# Side-chain substitutions in a minibinder against a ferredoxin-type protein

The site on the target, a 4Fe-4S ferredoxin-type domain-containing protein from Desulfosarcina ovata, posed a problem of mixed chemistry. Its short helices and loops placed valine, proline and phenylalanine side chains among charged groups, glutamine amides and exposed backbone. A binder had to cover the nonpolar surface while accommodating the polar groups beside it. All structures and binding effects described here were computed, and none was measured.

Target sequence: MIDMAKYGMVINLALCMRCSACMVACKTEHQIPTGKHAGHEYYRISVLEYEEGKYPAVKRVFAPVLCMQCEVAPCIDVCPIPDAIYRREDGIVAVNKEKCNGCKLCMQVCPYGALYLDEERRVVDKCDFCADRFDQGLEPACVTTCMSRAMVFGDLDDPDSEVSRLVERNGVKPDRPLFPSYFSQVFKPSVYYTEAPK

Starting binder sequence: GDDDFFSRKSREDAAVAAVFAAMMKAVKNGPRDERKLRRILQILQRMLRFGDGLSPRARRAIEEFAELVRERLREAQ

In silico complex, binder last:
Amino acid sequence: MIDMAKYGMVINLALCMRCSACMVACKTEHQIPTGKHAGHEYYRISVLEYEEGKYPAVKRVFAPVLCMQCEVAPCIDVCPIPDAIYRREDGIVAVNKEKCNGCKLCMQVCPYGALYLDEERRVVDKCDFCADRFDQGLEPACVTTCMSRAMVFGDLDDPDSEVSRLVERNGVKPDRPLFPSYFSQVFKPSVYYTEAPK
Amino acid sequence: GDDDFFSRKSREDAAVAAVFAAMMKAVKNGPRDERKLRRILQILQRMLRFGDGLSPRARRAIEEFAELVRERLREAQ
């Protein structure tokens, strides 16, 4: 009775070509406007640039970042409107934009900064693993568009899935581009990162 | 560098503070939903358990808030 599907993603940063095709595909799929709105650009997925290491062995890292689809999702727990942010039967956390009142508590509590406010509609928006595509048996748009196949999506509860096999590999981490490691134990994100070669 | 190390700790502290403040606001202003209160308490307890880098001030604040949530749960039952 608790056999709930758990979907996730592994992002291999060694394969990321820094082309931002994932951002473009996501905006096209979800009709997200381009340009700045109220001083910020709207994204469900973006490519974060950061530095890693100690001088003089510093390297620049580019990482696609999106909603981590946390098992312990504080965004659901702080939302004052019943079912405005909810977990689907497949485990995907989604926003019901007809119920959302734009109060932004979910944005403030997200440790990964994965939500934005659509100022024109006064509702929050975030990655939902392209739930409409998922319901049609398709992969997320960011996964399909990635020329280097740096992103793998699938069922984390299926031990034979490619995503499950990748998560078991050494050096795969759920919080690398956004946060120090102990928050993964608190929030249990479903998006993982690796820098391993193919 | 040293600036990168110090910056990472500053980001961790800021993120902890933001999560904590948002949960406090939700408990203070939200309806008495026992299920949500229990899940917020769970998050606070996991922060205390796994947050070895929490400052003593932050840890005390989280402990005090967890007690407030427990009190609200007793009132909801």

The 77-residue minibinder faced the site with two helices. Each variant was made from the best design so far and compared with it. Substitutions always refer to the binder, and every residue mentioned with a number above 70 belongs to the target.

## Lys25Leu

Lys25Leu was predicted to weaken binding and was not kept. Lys25, in helix 1, had rested against the target's Leu105, whereas leucine made no lasting contact with the target. Although leucine is more hydrophobic, it probably lacked the reach of the long, flexible lysine chain.

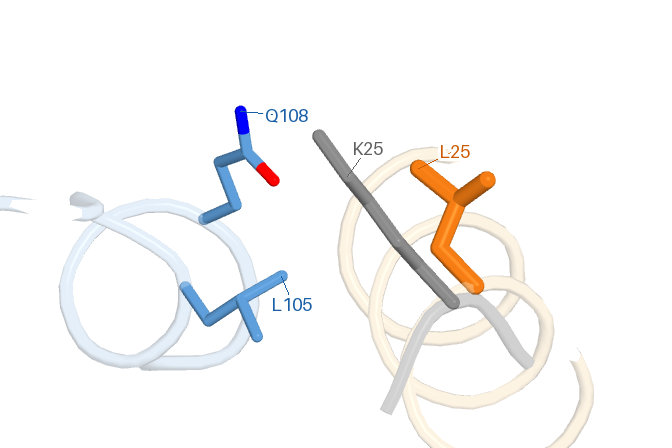
Lys25Leu near Leu105 and Gln108, with the old side chain in gray, the new one in orange and target residues in blue. In every panel, a dashed line is a polar contact in that particular model; the discussion ignores those that don't recur across predictions.

## Arg46Asn

Arg46Asn left predicted binding essentially unchanged, and arginine was retained. In helix 2, Arg46 had hydrogen-bonded to the target backbone at Gln185 and Val186 and packed against Val186, but it also lay near the like charge of Lys188. Asparagine preserved only the packing. Relief of the repulsion may have offset the lost hydrogen bonds.

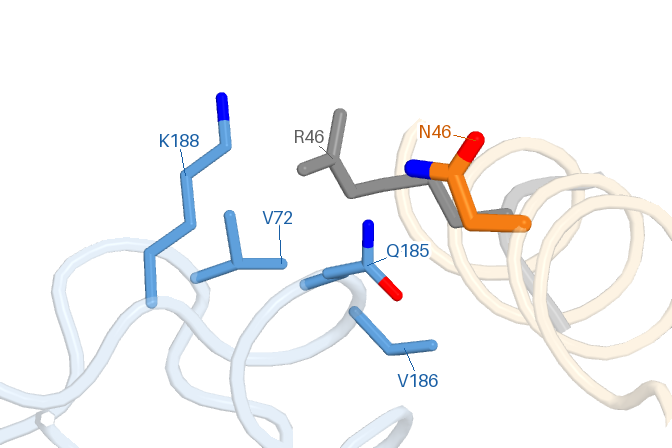
Arg46Asn with the target's Val72, Gln185, Val186 and Lys188.

## Met23Val/Ile40Gln

The Met23Val/Ile40Gln variant was a much poorer predicted binder and was discarded. Met23 in helix 1 had only grazed the target's Val78 and Val109, and Ile40 in helix 2 had grazed Asp77. The variant could not be placed on the target with confidence. These nonpolar side chains may have helped hold the binder's helices together, but the effects of the two substitutions could not be separated.

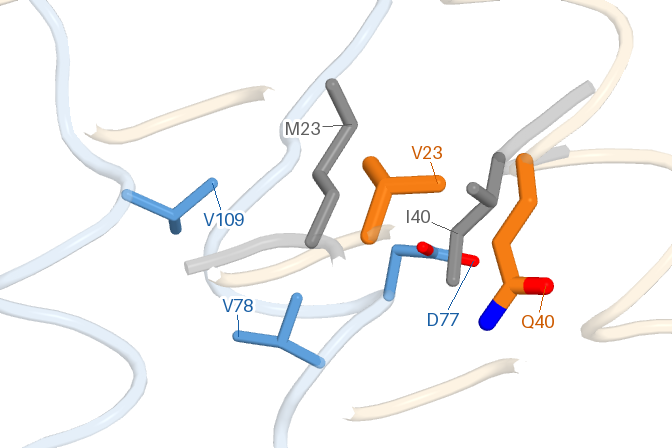
Met23Val/Ile40Gln with the target's Asp77, Val78 and Val109.

## Ala15Asp/Met47Glu

Ala15Asp/Met47Glu was computed to be strongly unfavorable and was dropped. Ala15 in helix 1 had lain against the target's Phe179, and Met47 in helix 2 against Val186. No reliable binding arrangement emerged for the variant. Each substitution brought a carboxylate to a nonpolar contact, where shedding water is costly, so either or both could have been responsible.

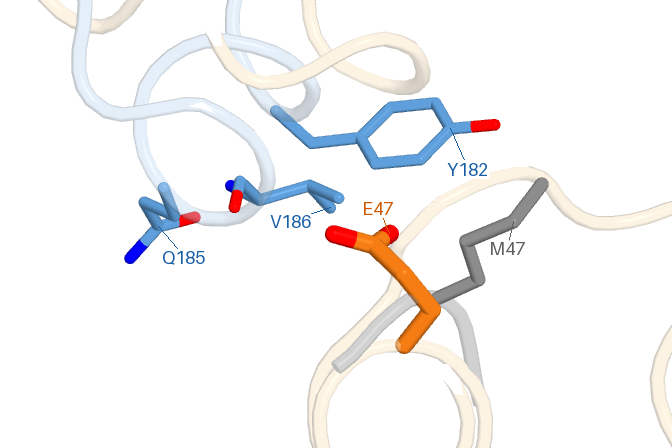
Met47Glu near the target's Tyr182, Gln185 and Val186, with the variant laid onto the earlier design's pose.

## Phe50Tyr

Phe50Tyr was predicted to strengthen binding, and this variant became the best design so far. Both the old and the new ring at this helix 2 position packed against the target's Gln185. The added hydroxyl may have suited the partly polar surroundings, but no new hydrogen bond appeared, and the contacts alone did not explain the gain.

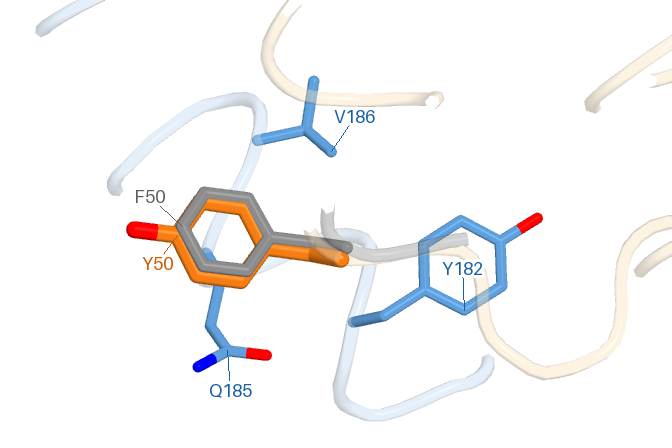
Phe50Tyr with the target's Tyr182, Gln185 and Val186.

## Met23Phe

Met23Phe gave a poorer predicted binder, so methionine stayed. Where methionine had only brushed the target's Val78 and Val109, phenylalanine packed against both and also reached Pro74. More contact therefore did not mean a better design. The rigid ring may have crowded a space to which flexible methionine could adapt.

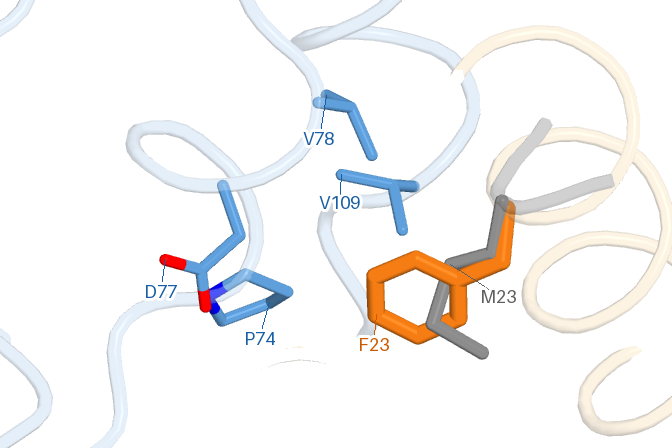
Met23Phe with the target's Pro74, Asp77, Val78 and Val109.

## Arg39Glu

Arg39Glu was computed to be unfavorable and was set aside. Arg39 in helix 2 had packed against the target's Asp77 and formed a salt bridge with it, despite lying near the target's Arg87. Glutamate kept the packing but set one negative charge beside another. This reversal probably outweighed both the relief of repulsion from Arg87 and a new contact between the binder's Lys36 and Asp77.

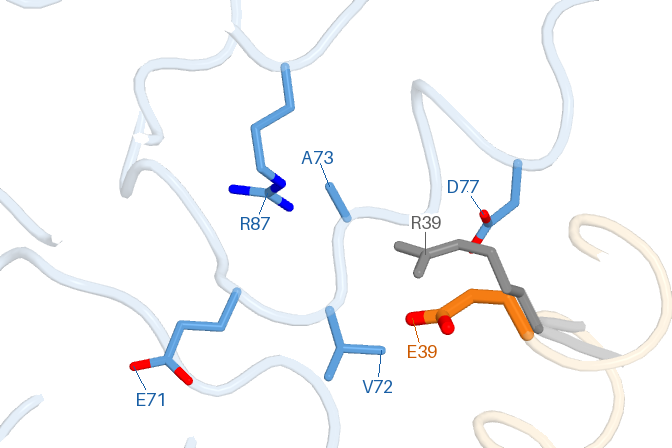
Arg39Glu with the target's Glu71, Val72, Ala73, Asp77 and Arg87.

## Ile43Met

Ile43Met was predicted to weaken binding sharply and was not carried forward. Ile43 in helix 2 had sat against the target's Val72 and Pro74, whereas with methionine the position of the binder became uncertain. Both residues are nonpolar and similar in volume, which suggested that this patch depended on the compact, branched shape of isoleucine.

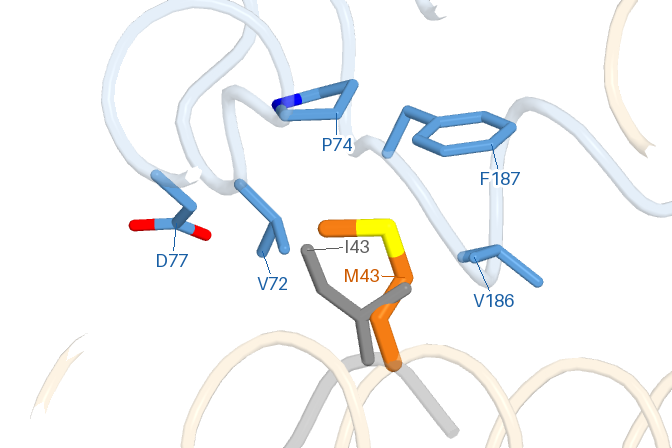
Ile43Met with the target's Val72, Pro74, Asp77, Val186 and Phe187.

## Gln42Ser/Met47Ile

The Gln42Ser/Met47Ile variant was a poorer predicted binder and was not kept. Both positions lay in helix 2. Neither glutamine nor serine at 42 contacted the target consistently, and isoleucine at 47 packed against Val186 as methionine had, so the contacts offered no explanation. Serine and isoleucine favor helices less than the residues they replaced, which might have contributed.

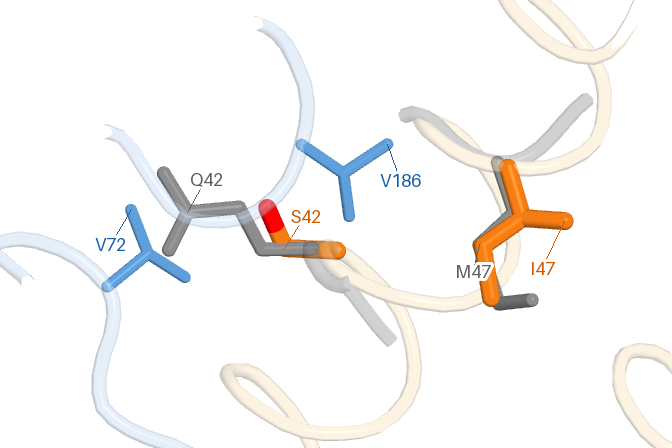
Gln42Ser/Met47Ile with the target's Val72 and Val186.

## Lys36Gly

Lys36Gly was computed to be highly unfavorable, and lysine was retained. From helix 2, Lys36 had donated a hydrogen bond to the target backbone at Cys79. The glycine variant yielded no dependable model of the complex. Glycine removes the donor and also tends to loosen a helix, and either effect could have mattered.

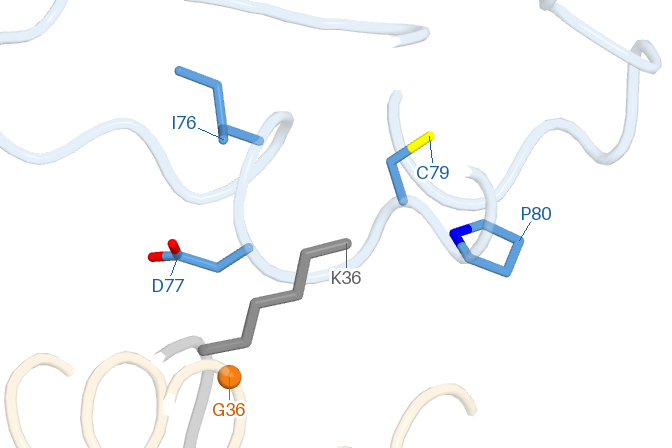
Lys36Gly with the target's Ile76, Asp77, Cys79 and Pro80.

## Val19Ile

Val19Ile produced a better predicted binder and was carried forward alongside Phe50Tyr. Val19 in helix 1 had packed against the target's Val109 and Pro111. Isoleucine kept those contacts and extended to Phe183 and Phe187, so its extra carbon apparently filled spare room in a hydrophobic pocket. Elsewhere, the backbone of the binder's Ala18 gained a hydrogen bond to the target's Gln108, and Lys36 settled against Asp77.

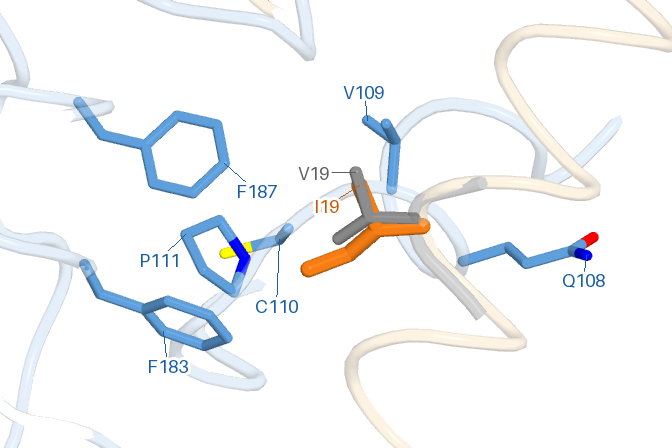
Val19Ile with the target's Gln108, Val109, Cys110, Pro111, Phe183 and Phe187.

## Met23Glu

With Met23Glu, binding was predicted to weaken greatly, and the variant was discarded. Methionine had lightly touched the target's Val78 and Val109, while glutamate left the binder without a well-defined placement. A carboxylate would find no partner on those valines. Together with the earlier variants at this position, the result suggested a preference for a flexible, nonpolar side chain.

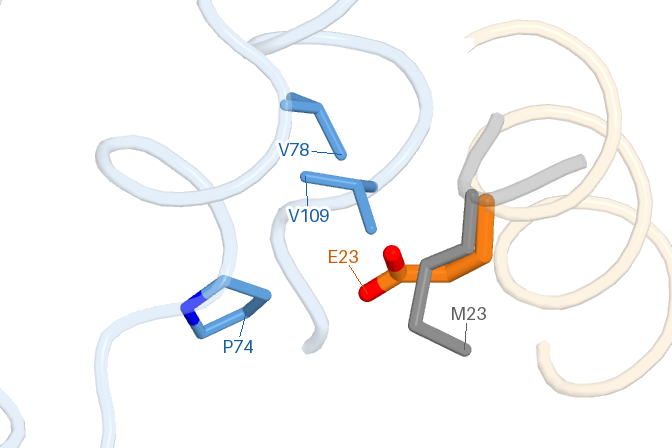
Met23Glu with the target's Pro74, Val78 and Val109.

## Ala18Gln

Ala18Gln was computed to be roughly neutral and was not adopted. Ala18 in helix 1 had hydrogen-bonded to the target's Gln108 through its own backbone. Glutamine instead bonded to the backbone of Gln108 and packed against that residue. Exchanging one hydrogen bond for another may have left little net benefit.

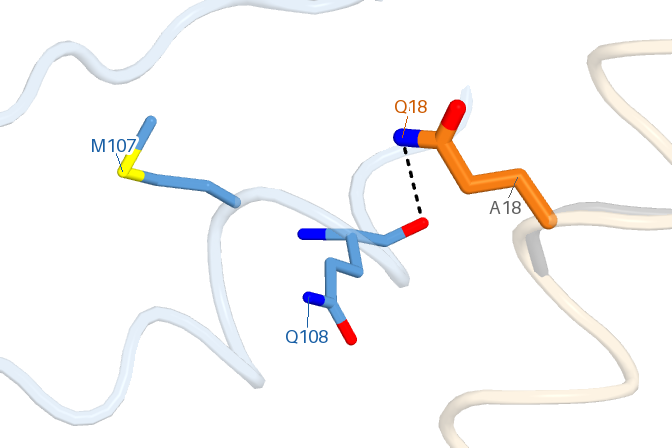
Ala18Gln with the target's Met107 and Gln108.

## Leu54Phe

Leu54Phe made no appreciable difference to predicted binding, so leucine remained. Leu54, in the loop after helix 2, had made only glancing contact with the target's Tyr182, and phenylalanine packed against it more fully. An aromatic contact from a loop at the edge of the site was perhaps too peripheral to add much.

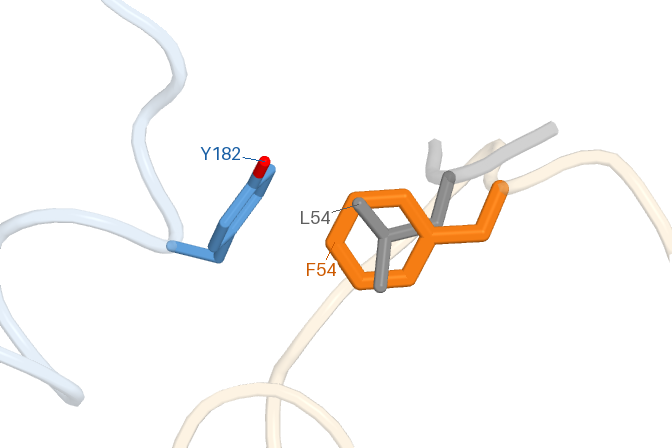
Leu54Phe with the target's Tyr182.

## Ile19Tyr

The Ile19Tyr variant was a far poorer predicted binder and was dropped. Ile19 had nestled among the target's Val109, Pro111, Phe183 and Phe187, but with tyrosine the complex could not be modelled confidently. A pocket that had accepted one more carbon than valine probably had no room for a whole ring, and its nonpolar lining offered little to a hydroxyl.

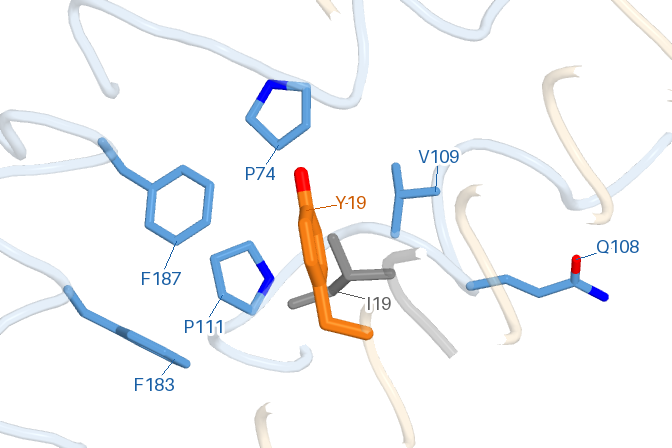
Ile19Tyr with the target's Pro74, Gln108, Val109, Pro111, Phe183 and Phe187.

## Tyr50Arg

Tyr50Arg was predicted to weaken binding severely, and tyrosine was kept. The tyrosine ring had lain against the target's Gln185, whereas the arginine variant had no trustworthy bound orientation. Since phenylalanine had also packed here, the position appeared to prefer an uncharged aromatic ring to a flexible cation.

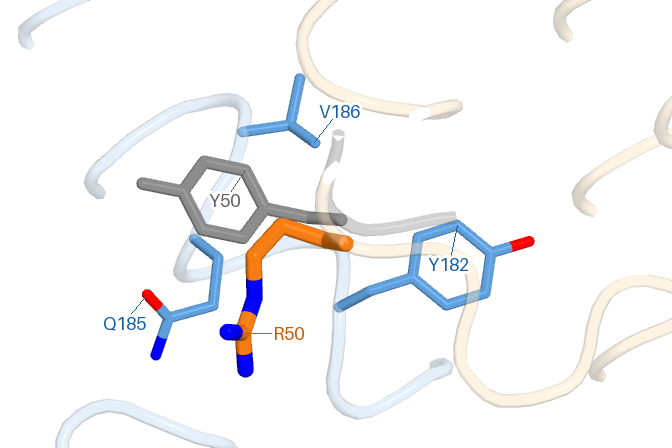
Tyr50Arg with the target's Tyr182, Gln185 and Val186.

## Ala18Arg/Ala21Glu

Ala18Arg/Ala21Glu was computed to be favorable, and both helix 1 substitutions entered the best design so far. Arg18 preserved the hydrogen bond from its own backbone to the target's Gln108, packed against that residue and added hydrogen bonds to the target backbone at Gln108 and Cys110. Glu21, like alanine before it, only skimmed Gln108, while the binder's Lys25 gained a hydrogen bond to it.

Arginine's long side chain and multiple donors suit exposed backbone carbonyls, and Glu21 was suitably spaced along the helix to steady Arg18 or Lys25. Neither substitution was tried alone, so the gain could be credited only to the pair.

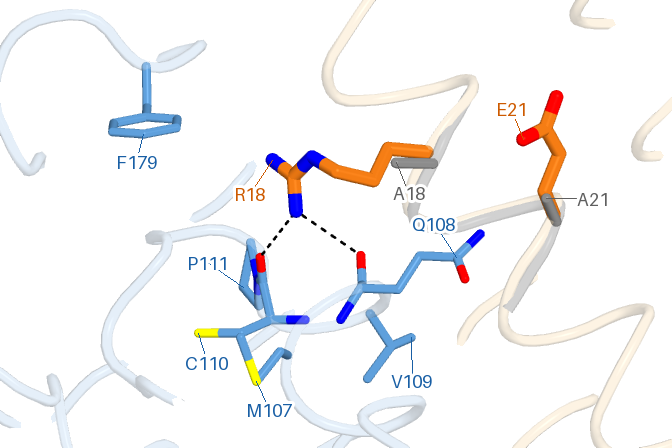
Ala18Arg/Ala21Glu with the target's Met107, Gln108, Val109, Cys110, Pro111 and Phe179.

## Lys25Pro/Ile40Thr

Lys25Pro/Ile40Thr gave a much poorer predicted binder and was not kept. Proline lost the contacts of Lys25 with the target's Leu105 and Gln108, and threonine lost the faint contact of Ile40 with Asp77. Further along helix 1, Val16 parted from Phe183 and Ile19 from Pro111 and Phe183, although Met23 now packed against Val109. This shift was consistent with proline distorting the helix, but a contribution from Ile40Thr could not be excluded.

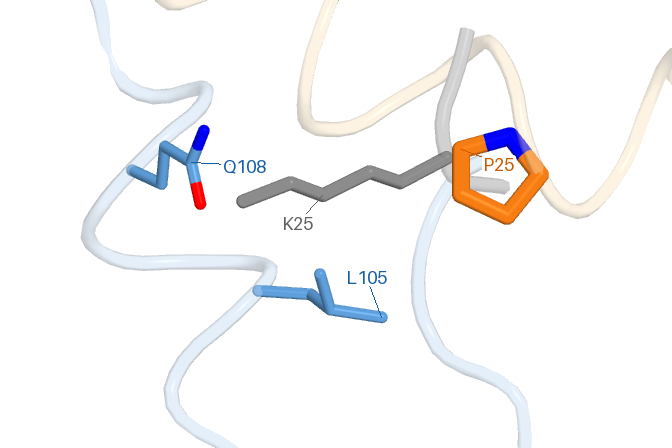
Lys25Pro with the target's Leu105 and Gln108.

## The combined design: Ala18Arg/Val19Ile/Ala21Glu/Phe50Tyr

The best design overall carried Ala18Arg/Val19Ile/Ala21Glu/Phe50Tyr. It was a far better predicted binder than the starting design, and its interface was modelled with confidence.

Final binder sequence: GDDDFFSRKSREDAAVARIFEAMMKAVKNGPRDERKLRRILQILQRMLRYGDGLSPRARRAIEEFAELVRERLREAQ

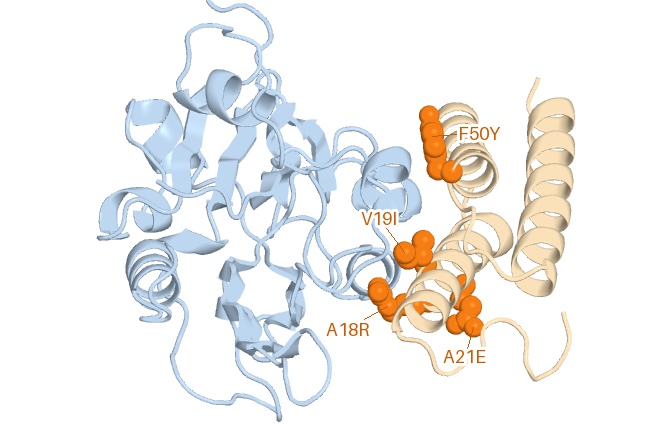
The whole final complex, with the target in pale blue, the binder in pale orange and the side chains that differ from the start as orange spheres.

## What the predictions favored at this site

The predictions favored a closely fitted nonpolar center. Isoleucine suited binder position 19, in the pocket formed by the target's Val109, Pro111, Phe183 and Phe187, and position 43, against Val72, Pro74 and Phe187. Methionine was the best residue tried at 23 and was retained at 47 beside Val186, while Ala15 and Val16 covered Phe183. Position 50 favored an aromatic ring, preferably tyrosine, against Gln185 and Val186.

Around this center, the predictions favored long, basic side chains: Arg39 for the target's Asp77, Lys36 for the backbone of Cys79, Lys25 for Leu105 and Gln108, and Arg18, introduced together with Glu21, for the backbone of Gln108 and Cys110. Positions 46 and 54 tolerated the replacements tried.

The predictions argued against acidic residues facing Asp77 or the nonpolar surface, large rings at 19 or 23, methionine at 43 and arginine at 50. Variants with glycine or proline at helical contact positions also fared badly. Added contact did not by itself improve predicted binding, which appeared to depend on matching the size, shape and charge of each side chain to its patch of the target.